The target is a carrier domain-containing protein from unclassified Candidatus Omnitrophota, or possibly one domain of it.

Target sequence: MPNENEDQLRKEVFERLKRVLMDLLRVFHEEAPENQPTIEMDTDVVHDLGVDSIETLDLMNAIEEEFKINPNLSEANTKRKVGQIVDYIIELSNK

Starting minibinder sequence: SEDDKAFLRKTLKSFRFIYRTFKEGGLNFEDLDPDEKFFYLDIMDKLYDKIAERFPEEAEEAAELIEEFLKGVSDRSFEKIKKFFERLINQ

Here is the predicted structure of the unmutated complex.
């Protein structure tokens, strides 16, 4: 089970990922900035945020730059929930 | 223009990311399961459309390079894509 330090790390990675996502969604959709989505750990990036194939690639590039990690695009595409992406980022950061 | 160069650099980075994924994973497109094949085909279609919209005179060349890349993601097929983008960036 995660402990308090692991929960804090997840929250910190989540907040950084959320900023990356919000910046990308603004660019991808270019409209209705006042209709910014609510992003939570259980948010589904495909169904809730409308992220498509090329946007997934753009997101992984942005994650690589932000977190200094090297995601695998095929493996990353299996992560649908924001929390799963957070955990993937942490996993890659420990390697 | 600078906007065109930024687009070209971003697009080349996208192909480099796909190349890295396939090379590191030892993947072949033809061996991917159907959902994963669709994912990469959809990416390639969208990348082609963006290239053809901004660089219509080079669209046929881009299509041939992308088709070759999908048939065999390799150092050689990626190098051809890299040279294509570098040429457009430097003109």
């Amino acid at each position: 089970m995660p402990n308090e330090n692991e929960d804090q790390l997840r929250k910190e990675v989540f907040e950084r990922l959320k900023r990356v996502l919000m910046d990308l969604l603004r660019v991808f959709h270019e409209e209705a900035p006042e209709n910014q989505p609510t992003i939570e750990m259980d948010t589904d990036v495909v169904h809730d945020l409308g992220v498509d194939s090329i946007e997934t690639l753009d997101l992984m590039n942005a994650i690589e730059e932000e977190f200094k990690i090297n995601p695998n695009l095929s493996e990353a595409n299996t992560k649908r929930k924001v929390g799963q992406i957070v955990d993937y980022i942490i996993e890659l950061s420990n390697k | 223009s600078e906007d065109d160069k930024a687009f070209l650099r971003k697009t080349l980075k996208s192909f480099r990311f796909i190349y890295r994924t396939f090379k590191e994973g030892g993947l072949n497109f033809e061996d991917l399961d159907p959902d994963e094949k669709f994912f990469y085909l959809d990416i390639m279609d969208k990348l082609y459309d963006k290239i053809a919209e901004r660089f219509p005179e080079e669209a046929e060349e881009a299509a041939e390079l992308i088709e070759e890349f999908l048939k065999g993601v390799s150092d050689r097929s990626f190098e051809k894509i890299k040279k294509f983008f570098e040429r457009l960036i430097n003109q």

All structures and binding outcomes described here were predicted by computation, and none was measured.

## Mutant 1: Leu47 to Ser

Leu47, in the binder's second helix, packed against the target's Ile54. Swapping it for Ser gave a poorer predicted binder than the starting sequence, which remained the working design. The serine only grazed Ile54, and the binder's Arg20 and Tyr40 lost hydrogen bonds to the target backbone. A small polar side chain was probably inadequate cover for the hydrophobic isoleucine.

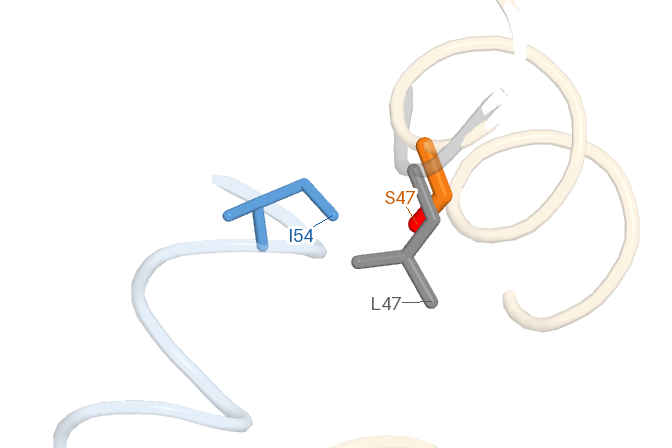
Leu47 to Ser beside Ile54, with the old side chain in gray, the new one in orange and the target's residue in blue. Dashes in these pictures mark polar contacts in a single prediction; only those that persist from model to model count as bonds in the text.

## Mutant 2: Asp33 to Pro and Asp35 to Glu

The binder's Asp33, in a loop, and Asp35, in the second helix, had no stable contact with the target. Predicted binding was essentially unchanged by the two swaps, and they were not kept. Neither new residue engaged the target, which likely explains the indifference.

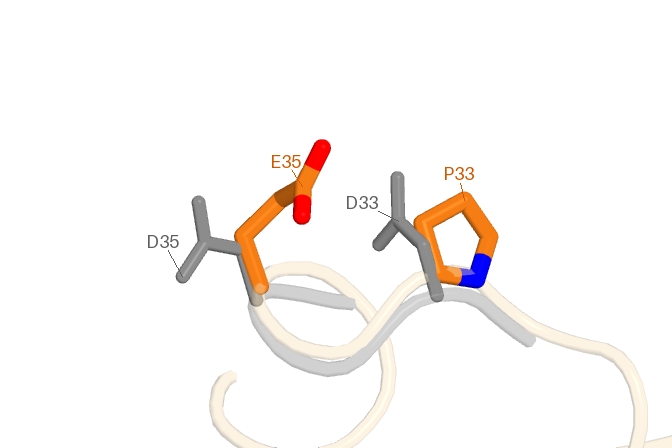
Asp33 to Pro and Asp35 to Glu, with no target residue near enough to draw.

## Mutant 3: Arg20 to Tyr

From the binder's first helix, Arg20 formed a salt bridge with the target's Glu64, lay against Asn70 and hydrogen-bonded to the backbone of Pro71. The Tyr mutant was predicted to bind more weakly and was discarded. Tyrosine held none of these contacts, presumably because an uncharged, rigid ring could not replace a flexible cation that reached both a carboxylate and the backbone.

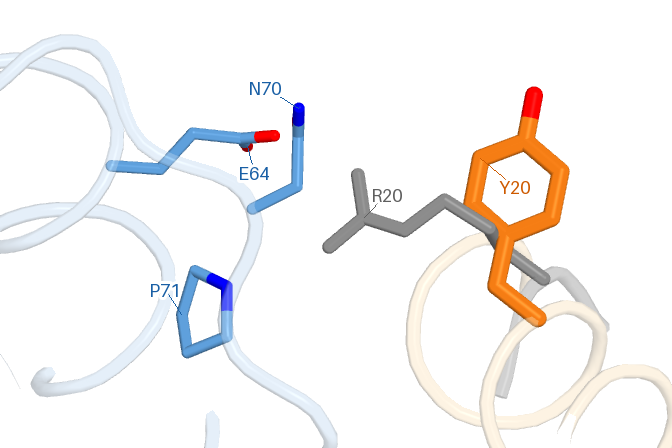
Arg20 to Tyr, shown with the target's Glu64, Asn70 and Pro71.

## Mutant 4: Lys13 to Arg and Leu27 to Val

Lys13, in the binder's first helix, rested on the target's Asn61 and paired with Glu65, while the binder's loop residue Leu27 just brushed Ser74. With both swapped, the mutant was about as good a predicted binder as the working design, which was retained. Arg13 stayed on Asn61 without the salt bridge, and Val27 made no lasting contact. The link to Glu65 therefore appeared dispensable.

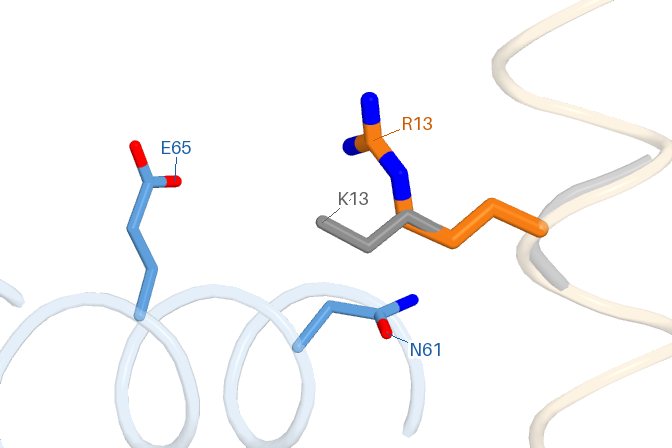
Lys13 to Arg, shown with the target's Asn61 and Glu65.

## Mutant 5: Arg20 to Val

This swap put Val in place of the binder's Arg20, the partner of the target's Glu64, Asn70 and Pro71. The result was a poorer predicted binder, and Arg was kept. Valine failed to engage the target, and contacts also lapsed at the binder's Ser14, Glu36 and Phe39. As with tyrosine, the likely cause was loss of arginine's charge and its hydrogen bond to the backbone.

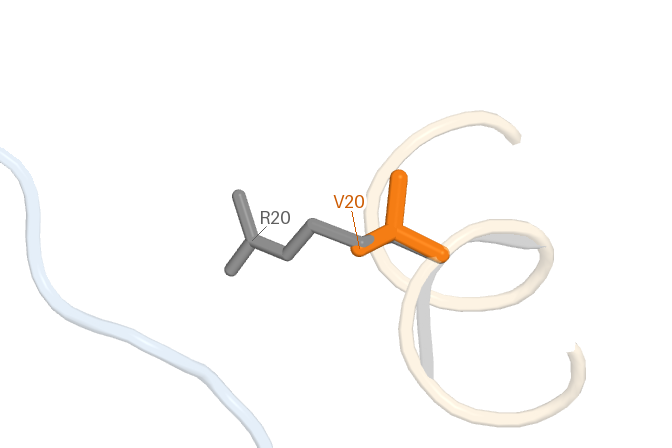
Arg20 to Val, with the old binder laid onto the new pose and no target residue near enough to draw.

## Mutant 6: Lys46 to Arg

Lys46, in the binder's second helix, made a salt bridge with the target's Asp52 and leaned on Ile54. With Arg there, the binder was predicted to bind more weakly, so the swap was dropped. Arginine preserved both interactions and added packing on Asp52, so its own contacts did not explain the decline. Its bulkier tip may have shifted the pose, since the binder's Arg20, Phe39 and Asp42 each gave up an interaction.

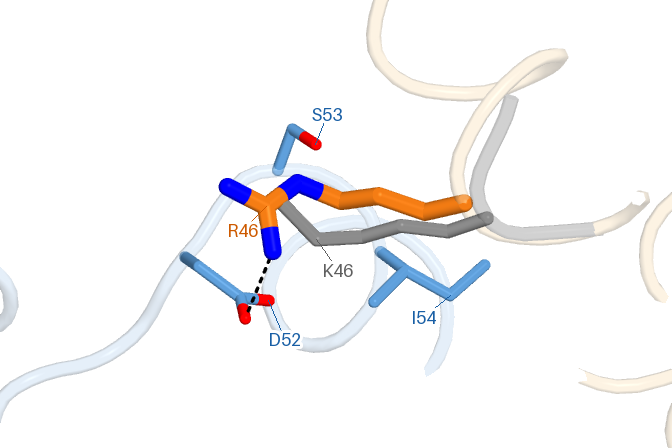
Lys46 to Arg, shown with the target's Asp52, Ser53 and Ile54.

## Mutant 7: Ser14 to Phe

The binder's Ser14 sat in the first helix against the target's Leu57. Replacing it with Phe produced a poorer predicted binder, which was set aside. The ring lay across Leu57 and Asp58, while the binder's Ile18 came off Leu57 and Tyr40 lost its bond to the target's Ser74 backbone. A bulky nonpolar group was probably a poor neighbor for the charged Asp58 and may have disturbed the nearby packing.

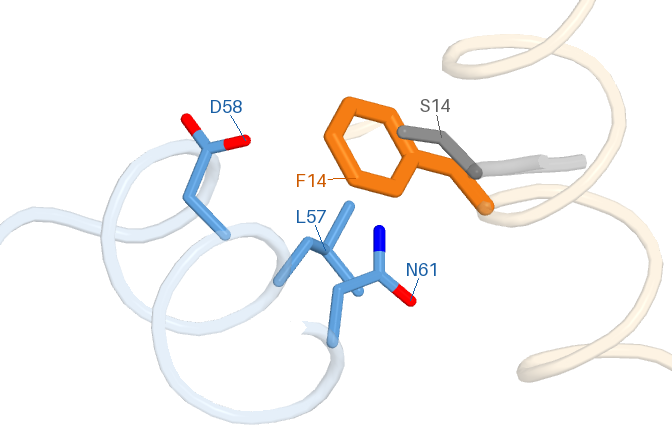
Ser14 to Phe, shown with the target's Leu57, Asp58 and Asn61.

## Mutant 8: Thr21 to His and Lys46 to Asn

Thr21, in the binder's first helix, packed on the target's Leu73 and hydrogen-bonded to its backbone. The binder's Lys46 contacted Asp52 and Ile54. The double mutant was predicted to bind more weakly and was not carried forward.

His21 still touched Leu73 but bonded to the target's Glu64 instead. Asn46 stayed on Ile54 and exchanged the Asp52 salt bridge for a hydrogen bond to Ser53. The binder's Arg20 also released the Pro71 backbone. The new polar contacts apparently did not make up for the old, although the two swaps' effects could not be separated.

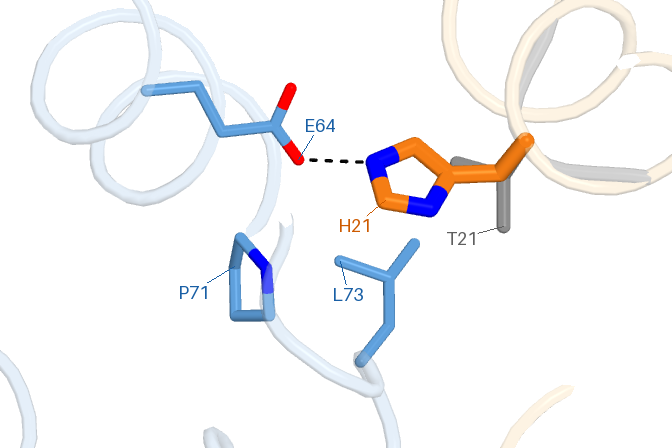
Thr21 to His near the target's Glu64, Pro71 and Leu73, with the old binder laid onto the new pose.

## Mutant 9: Phe17 to Ala

Phe17, in the binder's first helix, spread over the target's Leu57, Met60, Asn61 and Pro71. Cutting it back to Ala made little difference to predicted binding, and the working design stood. Alanine only skimmed Leu57, Met60 and Asn61, and the binder's Ile18 and Ile43 lost their packing on Leu57. The contacts did not explain this tolerance, which suggested that the ring contributed less than its footprint implied.

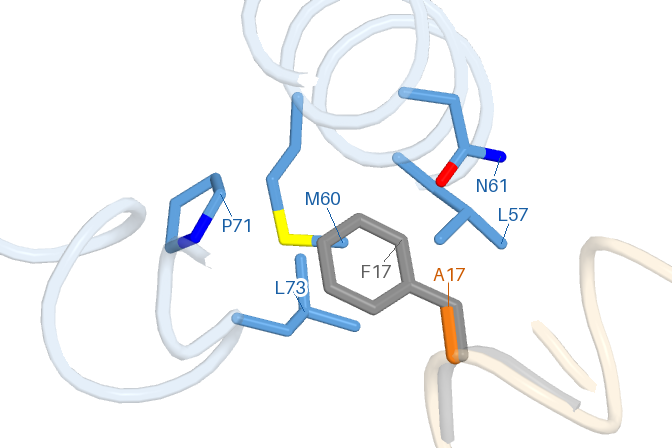
Phe17 to Ala, shown with the target's Leu57, Met60, Asn61, Pro71 and Leu73.

## Mutant 10: Ser14 to Arg

The binder's Ser14, which touched the target's Leu57, was next swapped for Arg. This mutant was a better predicted binder and became the working design. Arginine kept the packing on Leu57 and added a salt bridge to the target's Asp58. It probably suited this mixed surface because its hydrocarbon stem could lie on the leucine while its charged tip met the aspartate, a pairing that phenylalanine could not offer.

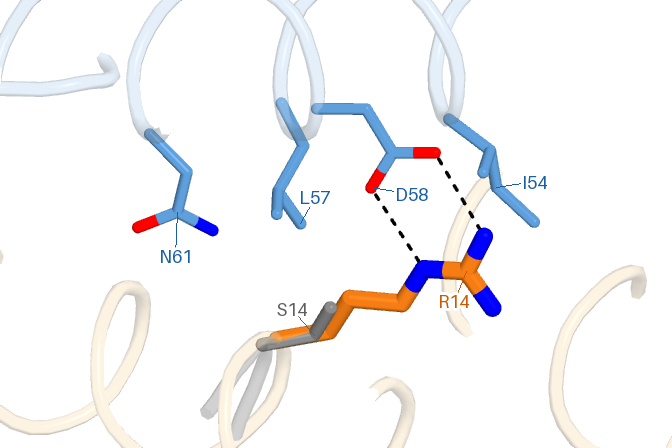
Ser14 to Arg, shown with the target's Ile54, Leu57, Asp58 and Asn61.

## Mutant 11: Ile43 to Leu

Ile43, in the binder's second helix, packed against the target's Ser53 and Leu57. The Leu mutant was predicted to bind about as tightly as the working design and was not adopted. Leucine kept both neighbors, reached the target's Ile54 and gained a backbone hydrogen bond with Ser53. Despite the added contacts, the two similarly sized hydrophobic residues seemed to fill the space equally well.

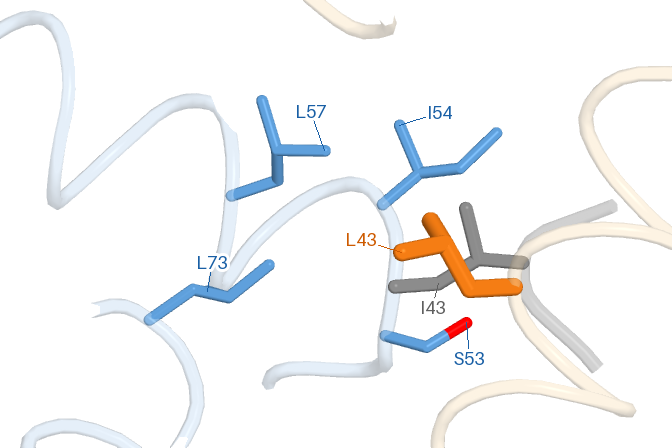
Ile43 to Leu, shown with the target's Ser53, Ile54, Leu57 and Leu73.

## Mutant 12: Arg20 to Ser and Ile43 to Met

In the working design, the binder's Arg20 paired with the target's Glu64 and hydrogen-bonded to Asn70 and the Pro71 backbone, while Ile43 rested on Ser53 and Leu57. Swapping both gave a far poorer predicted binder, which was rejected. Ser20 had no persistent contact, whereas Met43 kept its predecessor's partners and reached the target's Leu73. The earlier swaps at position 20 made loss of arginine the likelier cause, but Met43 was never tested alone.

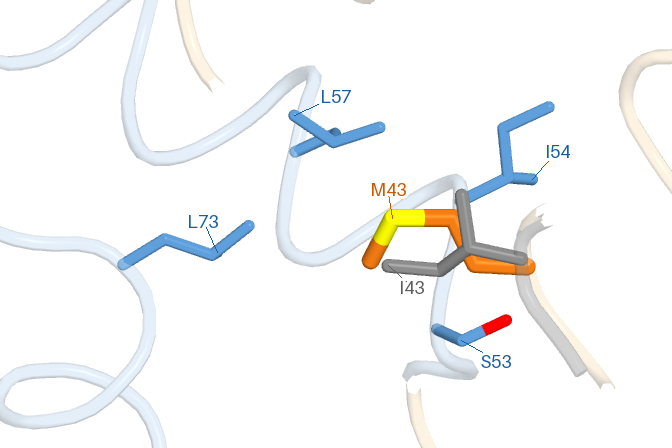
Ile43 to Met, shown with the target's Ser53, Ile54, Leu57 and Leu73.

## Mutant 13: Phe17 to Met and Phe69 to Leu

The binder's Phe17 now touched the target's Leu57, Met60, Asn61, Pro71 and Leu73. Phe69, in the binder's third helix, had no regular contact with the target. The double mutant was predicted to bind more tightly, and both swaps entered the working design alongside Arg14.

Met17 covered the same patch except for Pro71, and Leu69 remained off the interface. The binder's Lys46 regained its salt bridge to Asp52, which had lapsed in the previous working design. Flexible methionine may have fitted the patch more easily than a ring, or Leu69 may have adjusted the binder's own packing. Neither swap was tested alone, so neither could be credited.

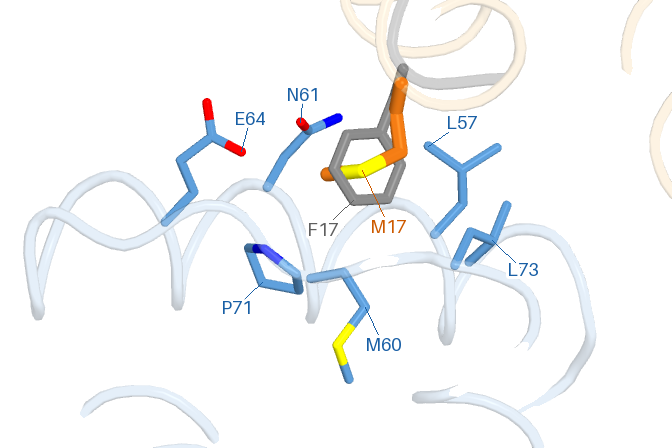
Phe17 to Met, shown with the target's Leu57, Met60, Asn61, Glu64, Pro71 and Leu73.

## Mutant 14: Gly26 to Asp

Gly26 lay in a binder loop and did not engage the target. Predicted binding hardly moved with Asp in its place, and Gly was retained. The aspartate found no partner either, so the added charge probably sat too far from the interface to matter.

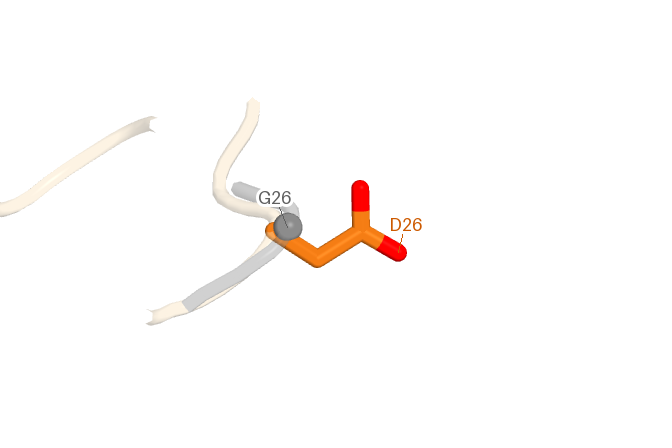
Gly26 to Asp, with no target residue near enough to draw.

## Mutant 15: Ile43 to Leu

This swap was repeated in the updated working design, where the binder's Ile43 packed only on the target's Ser53. The mutant was neither a better nor a poorer predicted binder, and Ile stayed. Leucine again contacted Ser53, Ile54 and Leu57, with a backbone hydrogen bond to Ser53. The binder's Lys46 touched Asp52 but no longer formed the salt bridge, which may have offset any gain.

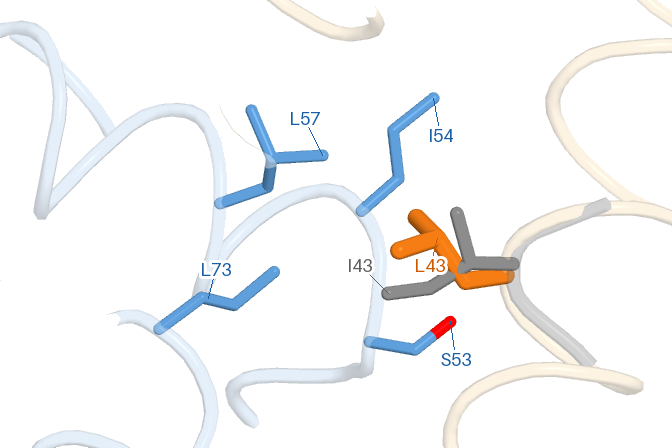
Ile43 to Leu in the updated design, shown with the target's Ser53, Ile54, Leu57 and Leu73.

## Mutant 16: Arg14 to Tyr

The binder's Arg14 lay on the target's Leu57 and formed a salt bridge with Asp58. The Tyr mutant was predicted to bind far more weakly, so Arg was kept. Tyrosine packed on both residues but offered Asp58 only a neutral hydrogen bond. The binder's Tyr40 also lost its bond to the Ser74 backbone, and Lys50 came off Ile54. Together with the Phe result, this suggested that the site favored positive charge and accommodated aromatic rings badly.

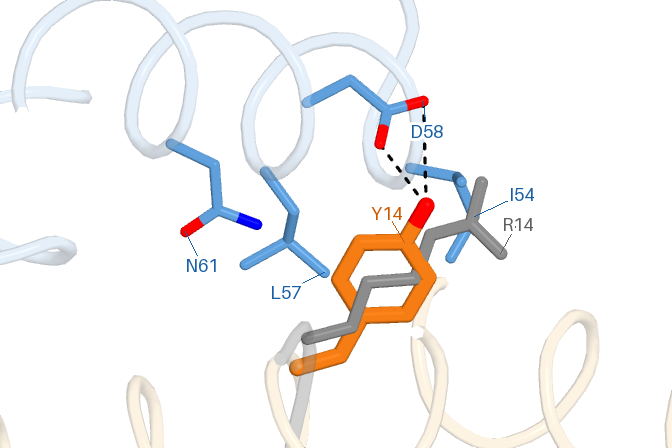
Arg14 to Tyr, shown with the target's Ile54, Leu57, Asp58 and Asn61.

## Mutant 17: Phe39 to Asn

Phe39, in the binder's second helix, nestled among the target's Ser53, Thr56, Leu73 and Asn77. Its swap to Asn yielded a poorer predicted binder and was abandoned. Asparagine made only glancing contact with Ser53 and Asn77, and the binder's Met17, Tyr40 and Lys46 lost interactions as well. The smaller polar side chain probably left unfilled the space that the ring had occupied against Thr56 and Leu73.

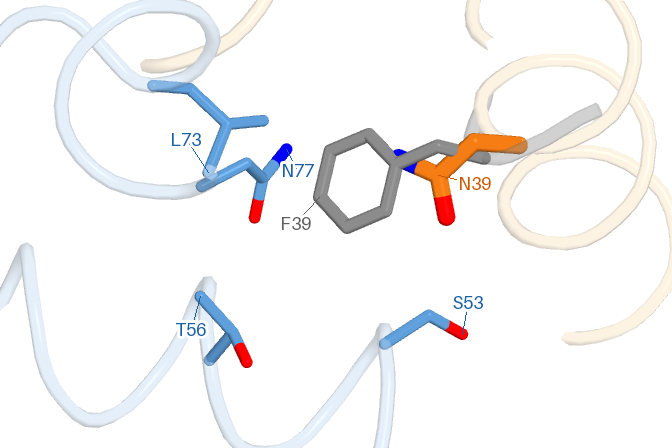
Phe39 to Asn, shown with the target's Ser53, Thr56, Leu73 and Asn77.

## Mutant 18: Ile43 to Leu and Leu47 to Ile

In the binder's second helix, Ile43 touched the target's Ser53 and Leu47 touched Ile54. Exchanging the two left predicted binding much as it was, and the working design was unchanged. Leu43 packed on Ser53, Ile54 and Leu57, Ile47 stayed on Ile54, and the binder's Lys46 again lost its salt bridge. Unlike serine at position 47, isoleucine preserved the hydrophobic cover, which likely accounted for the tolerance.

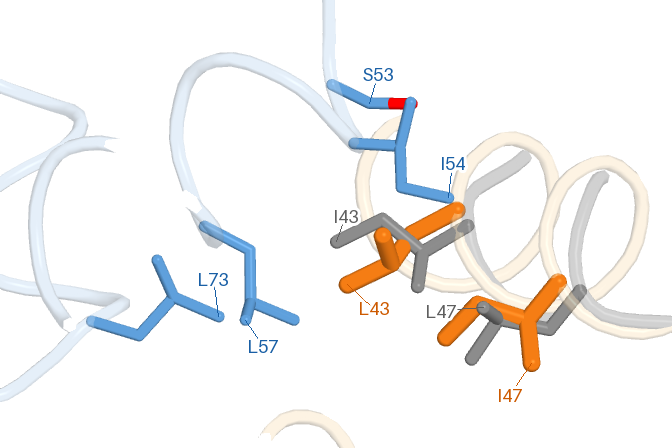
Ile43 to Leu and Leu47 to Ile, shown with the target's Ser53, Ile54, Leu57 and Leu73.

## Mutant 19: Tyr40 to Phe

Tyr40, in the binder's second helix, packed on the target's Leu73 and hydrogen-bonded to both the side chain and the backbone of Ser74. The Phe mutant was predicted to bind more weakly and was not kept. Its ring remained on Leu73, but the bonds to Ser74 were gone. Because the swap removed only the hydroxyl, those bonds were the likely source of tyrosine's advantage.

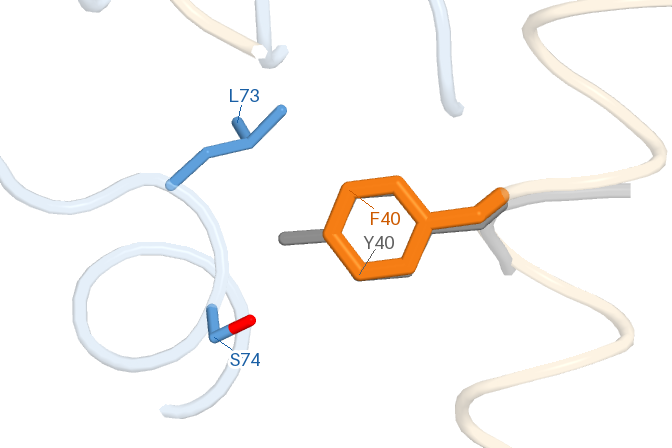
Tyr40 to Phe, shown with the target's Leu73 and Ser74.

## The final design

The best design overall was mutant 13, which carried Ser14 to Arg, Phe17 to Met and Phe69 to Leu. It was a far better predicted binder than the starting design, and its interface was modelled with confidence.

Final sequence: SEDDKAFLRKTLKRFRMIYRTFKEGGLNFEDLDPDEKFFYLDIMDKLYDKIAERFPEEAEEAAELIEELLKGVSDRSFEKIKKFFERLINQ

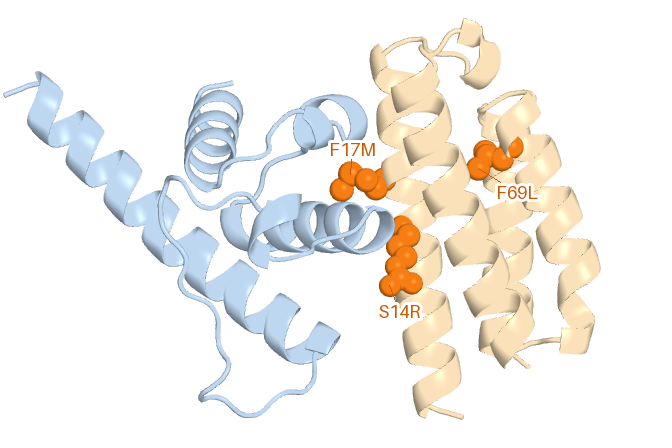
The final complex, with the target in pale blue, the binder in pale orange and the side chains that differ from the start as orange spheres.

## What the predictions favored

The predictions favored hydrophobic packing on the target's Ile54, Leu57 and Leu73, flanked by positive charges facing its acidic residues. On the binder's first helix, that meant Arg14 for Asp58 and Arg20 for Glu64 and the Pro71 backbone. Met17 lay between them in the best design, though its separate benefit was not established.

On the second helix, the favored residues were Phe39 against the target's Thr56 and Leu73, Tyr40 with its hydroxyl on Ser74, and Lys46 rather than Arg beside Asp52. Either Ile or Leu served at binder positions 43 and 47, and the swaps tried at 13, 26, 27, 33 and 35 made little difference.

The predictions argued against aromatic rings at binder position 14, uncharged replacements for Arg20, small polar residues at 39 or 47, and removal of the Tyr40 hydroxyl. Extra contacts alone did not reliably give tighter predicted binding, and the one gain traceable to a single swap came from adding a complementary charge while preserving the existing packing.